# Editing a minibinder against a four helix bundle protein

The target was a four helix bundle protein from Chloroflexota.

Target sequence: MPKPPFDIRERTFLFGVRVVKFVRKLPKDVASIELARQVMRSGTSVGANVEESDGAESKKDKVHKLSVARKEAKETRHWLRTLKEAEIAVSPEIDELLAESLELVRILSKIIQNLNASD

Starting binder sequence: SDNLSEEEVAAMPAWVHRMAKILGMTVRELVRMLRERVEAKTGDGENATDDQLADAMMEYLLE

Modelled complex:
């Protein structure tokens, strides 16, 4: 498996891309499509909020945008777990996405902690 | 500029902005495509909700 990028912006962008590619491979029954819709929205929102944090006017606004990104990463992990536990997706890719979503939560938490400590 | 002001583009959900980037489209192009799909199903694409846009997005991706 290729090593993820050092830059959180690039990493979360590529995470969103992987999520989109993943949902395109899911079964097309009603339950699978509903879960795919949820994970598509949350998974792509992570990177969008990280990118918005770079344009933040203040540290407080930056922390807020990163907190939203972290919330979206947690939600993405929730929907991925649902897909796995429901046995809708049983490939190495969902395990990799689950691991990456958790790692993104950890990284974003550390960035937020560091920003708050620099006050 | 077709149907969306700069303010309306900025107000679109974060996932729409990111998806446009992933697909190599402008936000206006993506929203127009999604609203056309919602219009075909409901008769009111102009007032498509986030859920309706997401539904249309999934339909497009699964084609």
């Amino acid at each position: 498996m290729p090593k993820p990028p050092f830059d959180i912006r690039e990493r979360t962008f590529l995470f969103g891309v992987r999520v989109v590619k993943f949902v395109r491979k899911l079964p097309k029954d009603v339950a699978s499509i509903e879960l795919a819709r949820q994970v598509m929205r949350s998974g792509t929102s992570v990177g969008a909020n990280v990118e918005e944090s770079d344009g933040a006017e203040s540290k407080k606004d930056k922390v807020h945008k990163l907190s939203v990104a972290r919330k979206e990463a947690k939600e993405t992990r929730h929907w991925l777990r649902t897909l796995k536990e429901a046995e809708i997706a049983v490939s190495p890719e969902i395990d990799e996405l689950l691991a990456e979503s958790l790692e993104l939560v950890r990284i974003l938490s550390k960035i937020i902690q560091n920003l708050n400590a620099s006050d | 500029s077709d149907n969306l002001s700069e303010e309306e583009v900025a107000a679109m959900p974060a996932w729409v902005h990111r998806m446009a980037k992933i697909l190599g489209m402008t936000v206006r192009e993506l929203v127009r495509m999604l609203r056309e799909r919602v219009e075909a199903k409901t008769g009111d694409g102009e007032n498509a909700t986030d859920d309706q846009l997401a539904d249309a997005m999934m339909e497009y991706l699964l084609e």

All structures and binding effects described here were predicted by computation, and none was measured in an experiment.

## Helix 2 and the binder's C-terminal end

The first mutant, Ala14Gly, was strongly disfavored by the calculation relative to the starting design. Ala14, in the binder's helix 2, had only grazed target Ser45, Ala48 and Asn49, yet with glycine there the binder could not be placed reliably. Glycine makes a backbone more flexible, so the edit may have loosened this part of the helix.

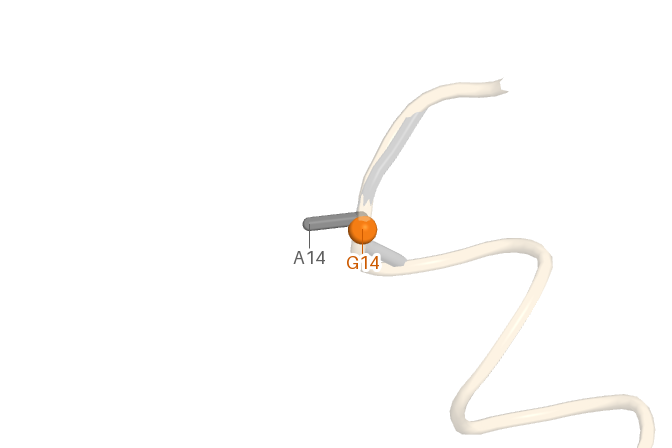
Ala14Gly, with the old binder overlaid on the new pose and no target residue near enough to draw; close-ups show old side chains in gray, new ones in orange and target residues in blue. In every panel, a dashed line is a polar contact in that particular model; the text goes by what most predictions agree on, which may be fewer bonds.

Ala14Gly/Gln52Glu was also predicted to bind much more weakly than the start. Binder Gln52, in helix 4, had no lasting contact with the target, and an acid there did not restore a dependable pose to the Gly14 binder.

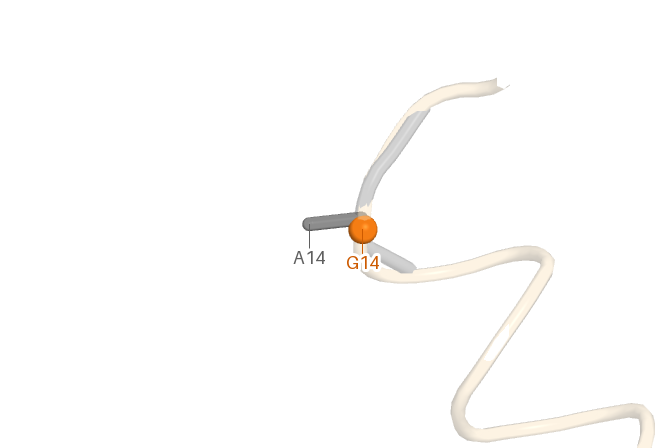
Ala14Gly in the double mutant, with the old binder overlaid on the new pose and no target residue within drawing range.

The calculation strongly disfavored Lys21Tyr, in helix 2. The binder's lysine had rested against target Phe13 and formed a salt bridge with target Glu51. Tyrosine can pack against an aromatic ring but has no positive charge, which may be part of why no convincing complex emerged.

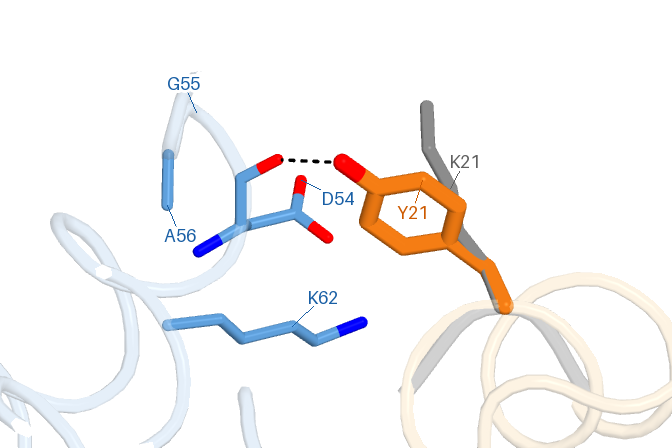
Lys21Tyr, with the old binder overlaid on the new pose, beside target Asp54, Gly55, Ala56 and Lys62.

For Trp15Gln/Leu62Gln, predicted binding was far weaker, and the starting design remained the running best. Binder Trp15 had lain against target Met40 and Arg41. Binder Leu62, at the end of helix 4, had touched target Arg24, Lys28 and Ile33, with a backbone hydrogen bond to Lys28. Trading these hydrophobic side chains for polar amides probably removed useful packing. The pose became uncertain, and neither edit could be blamed alone.

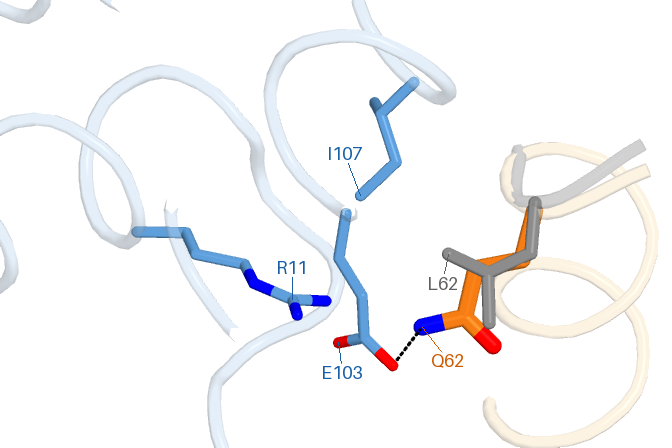
Leu62Gln, with the old binder overlaid on the new pose, beside target Arg11, Glu103 and Ile107.

## Around target Arg37 and Met40, and outlying positions

Met19Ile/Ala54Ser was favored by the calculation and became the running best. In helix 2, binder Met19 had contacted target Val20 and Met40, whereas Ile19 contacted Met40 and Thr44. In helix 4, binder Ala54 had sat against target Arg37 and Arg41, whereas Ser54 lay against Arg37 and hydrogen bonded to it. Elsewhere, binder Ala14 settled onto target Ser45, and binder Leu61 onto target Met40. The branched isoleucine and the new hydroxyl may both have improved the fit, but this mutant could not separate their effects.

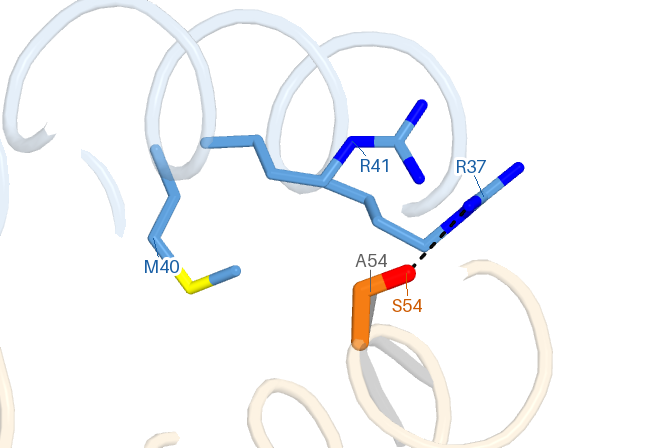
Ala54Ser with target Arg37, Met40 and Arg41.

On that new background, Asp55Glu in helix 4 was predicted to bind much more weakly. The edit kept the charge and lengthened the side chain, and both acids merely brushed target Arg37. The contacts did not explain so large a loss.

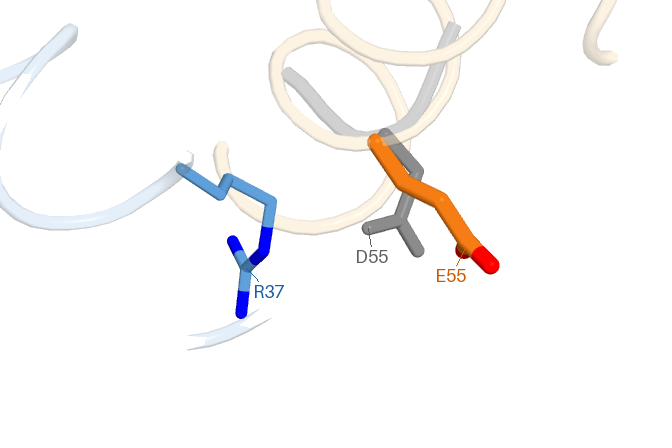
Asp55Glu with target Arg37.

Met33Phe, in the binder's helix 3, was disfavored. Neither side chain made steady contact with the target, so any effect was presumably indirect, perhaps through a rigid ring fitting less well within the binder.

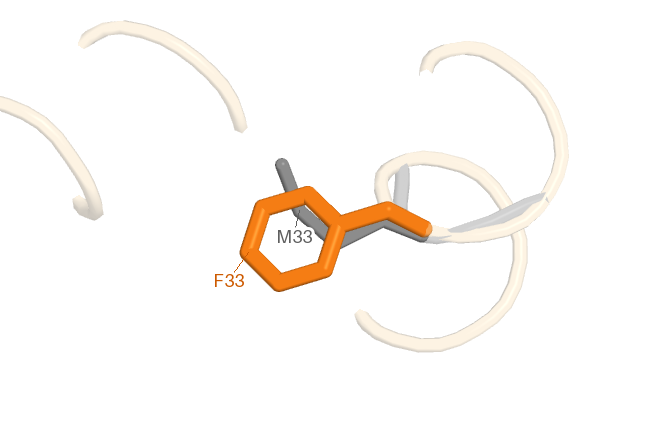
Met33Phe, with no target residue close enough to show.

Ile19Met restored the original methionine while keeping Ser54, and the calculation strongly disfavored it. The isoleucine's packing against target Met40 and Thr44 gave way to an unreliable pose. This reversion showed that Ala54Ser alone did not deliver the earlier gain, and that Ile19 mattered when Ser54 was present. Whether the serine added anything remained open, because Ile19 was never tried with Ala54.

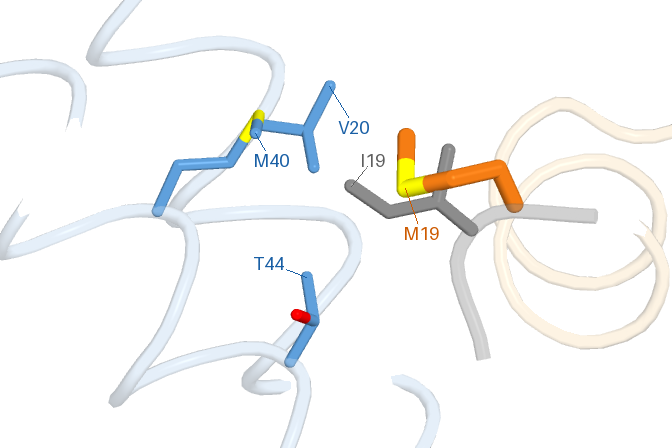
Ile19Met with target Val20, Met40 and Thr44.

Glu59Asp left predicted binding about the same and was not carried forward. Neither acid at this helix 4 position engaged the target consistently. Binder Leu61 lost its contact with target Met40, at no evident cost.

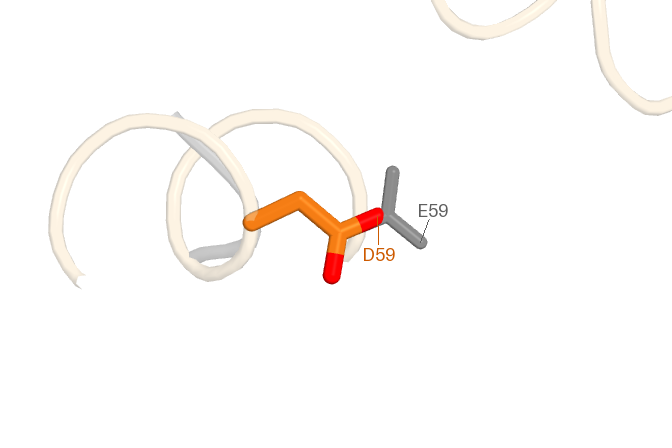
Glu59Asp, with no target residue in drawing range.

## Helix 2 and the loop before it

Met12Lys was predicted to bind far more weakly than the running best. Binder Met12 lay in a loop and had no steady target contact, so lost contacts could not explain why the complex became uncertain. One possibility was that the methionine supported the binder's own fold in a way a charged side chain could not.

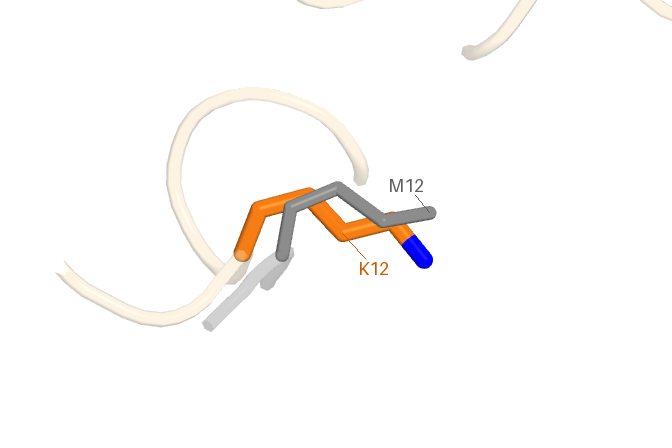
Met12Lys, with the old binder overlaid on the new pose and no target residue near enough to draw.

Lys21Arg was strongly disfavored as well. Arginine kept the positive charge, but the binder no longer had a trustworthy pose. Taken with the tyrosine result, this suggested that the site formed by target Phe13 and Glu51 suited lysine's slender shape, and that charge alone was not enough.

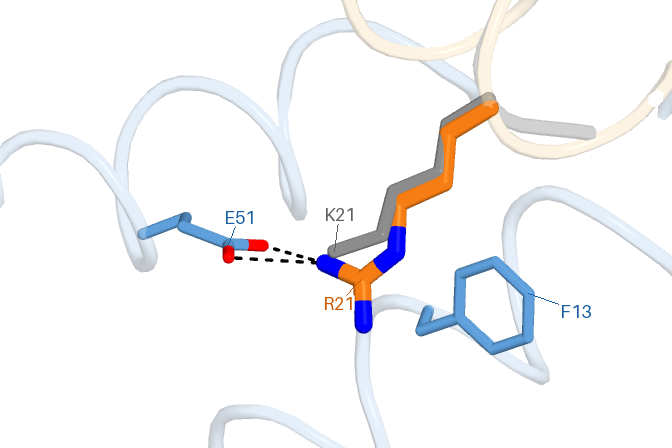
Lys21Arg with target Phe13 and Glu51.

Combining Ala14Gly/Asp55Glu gave much weaker predicted binding. In the running best, binder Ala14 rested on target Ser45 and binder Asp55 skimmed target Arg37, whereas the mutant could not be positioned with confidence. Each edit had already been strongly disfavored alone, and pairing them brought no rescue.

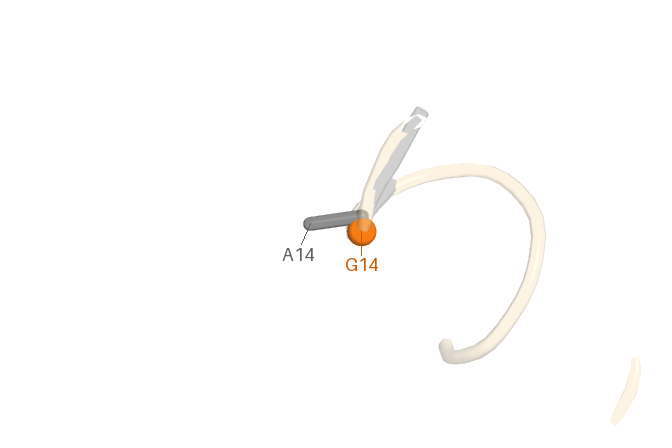
Ala14Gly in the mutant that also carried Asp55Glu, with the old binder overlaid on the new pose and no target residue close enough to show.

Arg18Gly, in helix 2, was predicted to bind much more tightly and became the running best. The binder's arginine had packed against target Phe13, Thr44, Gly47 and Ala48, hydrogen bonded to the Gly47 backbone and formed a salt bridge with Glu51. Glycine only grazed Thr44 and Ala48. In exchange, binder Ile22 gained packing against target Thr44, and binder Ser54 against target Arg41. Removing the bulky side chain may have let its neighbors seat better, outweighing both the lost interactions and glycine's usual cost in a helix. A residue rich in contacts was therefore still worth editing.

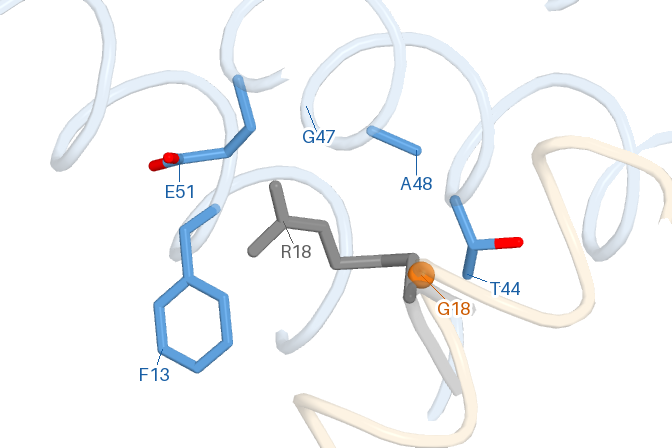
Arg18Gly with target Phe13, Thr44, Gly47, Ala48 and Glu51.

## Along helix 4

With Gly18 in place, Asp55Ala made no appreciable difference to the calculation and was not kept. Alanine, like aspartate, made only glancing contact with target Arg37. The negative charge thus seemed dispensable. The earlier penalty for glutamate might have reflected its extra length, although that edit was made on a different background.

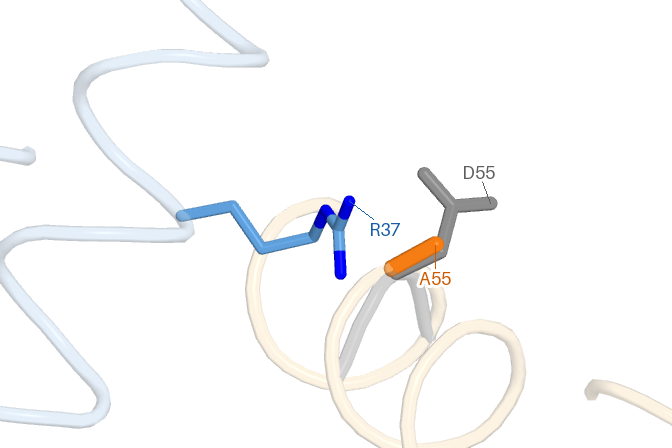
Asp55Ala with target Arg37.

The calculation disfavored Leu61Glu. Binder Leu61 had packed against target Val20 and Met40 while its backbone hydrogen bonded to target Arg24. Glutamate instead lay against Arg24 and formed a salt bridge with it. The new charge pair apparently did not repay the lost hydrophobic packing and backbone bond, a common result when a salt bridge must compete with water.

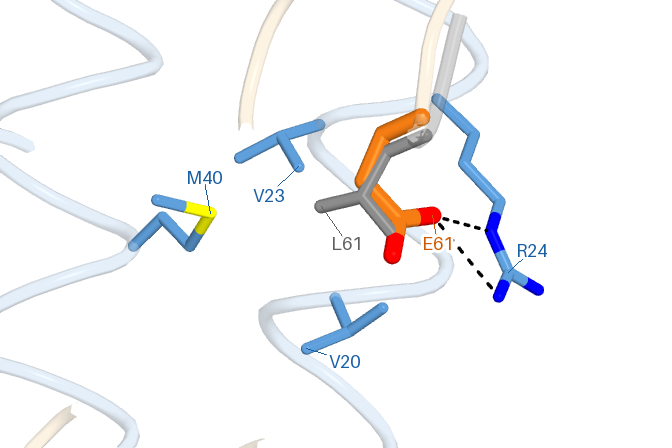
Leu61Glu with target Val20, Val23, Arg24 and Met40.

Met58Glu/Leu61Asp was predicted to bind far more weakly. Binder Met58 had nestled among target Val23, Ala36, Arg37 and Met40, next to the surface covered by binder Leu61. With acids at both positions, no reliable pose was found. Burying charges against this largely nonpolar patch was the likely cost, though each edit's share was unknown.

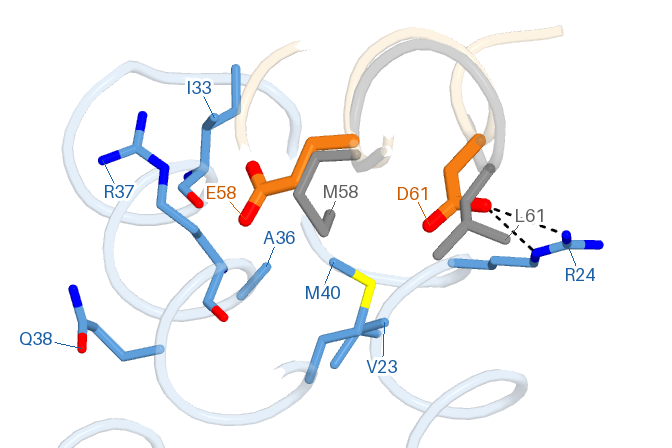
Met58Glu/Leu61Asp with target Val23, Arg24, Ile33, Ala36, Arg37, Gln38 and Met40.

## Beside target Ser45

Ala14Thr was neither favored nor disfavored to any clear degree, so alanine stayed. Where binder Ala14 had rested against target Ser45, threonine hydrogen bonded to that serine and touched target Asn49. Meanwhile, binder Asp55 came close to the like-charged target Glu34, which may have offset any benefit. Position 14 thus accepted a small polar side chain, though it had not tolerated glycine.

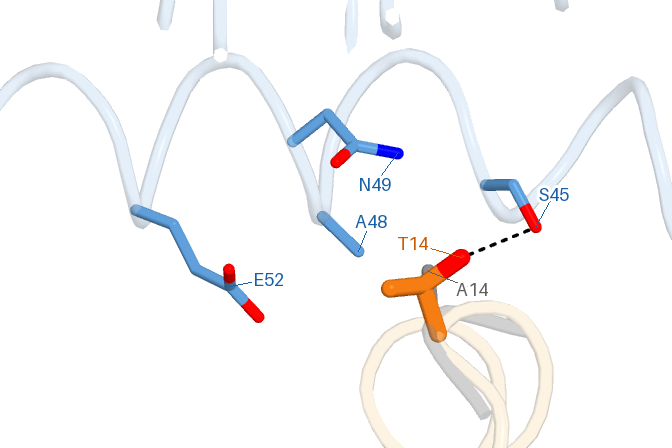
Ala14Thr with target Ser45, Ala48, Asn49 and Glu52.

## The whole interface

The best design overall was Arg18Gly/Met19Ile/Ala54Ser. It was predicted to bind much more tightly than the start, and its interface was modelled with confidence.

Final binder sequence: SDNLSEEEVAAMPAWVHGIAKILGMTVRELVRMLRERVEAKTGDGENATDDQLSDAMMEYLLE

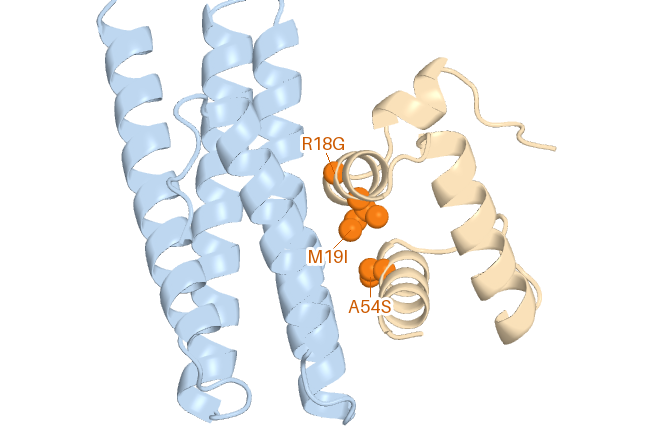
The final complex, with the target in pale blue, the binder in pale orange and the side chains that differ from the start as orange spheres.

On helix 2, the predictions favored hydrophobic packing with little bulk at position 18, where glycine far outperformed arginine. Binder Trp15 and Ile19 covered target Met40, Arg41 and Thr44 between them, and binder Ile22 lay against target Phe13, Gly16, Val17 and Thr44. Position 14 suited alanine or threonine. At position 21, lysine was preferred to tyrosine or arginine for meeting target Phe13 and Glu51.

On helix 4, the favored design presented a polar stretch followed by a hydrophobic one. Binder Asp50 and Asp51, which were never edited, formed salt bridges at the target's Arg37 and Arg41 patch, and the small binder Ser54 hydrogen bonded to Arg37. Binder Met57, Met58, Leu61 and Leu62 then covered the nonpolar surface of target Val20, Val23, Ile33, Ala36 and Met40.

The predictions argued against acids in that hydrophobic stretch, glutamines at binder positions 15 and 62 together, and glycine at 14. They also disfavored lysine at 12, phenylalanine at 33 and glutamate at 55, so binder positions with little or no target contact could not be assumed free to vary.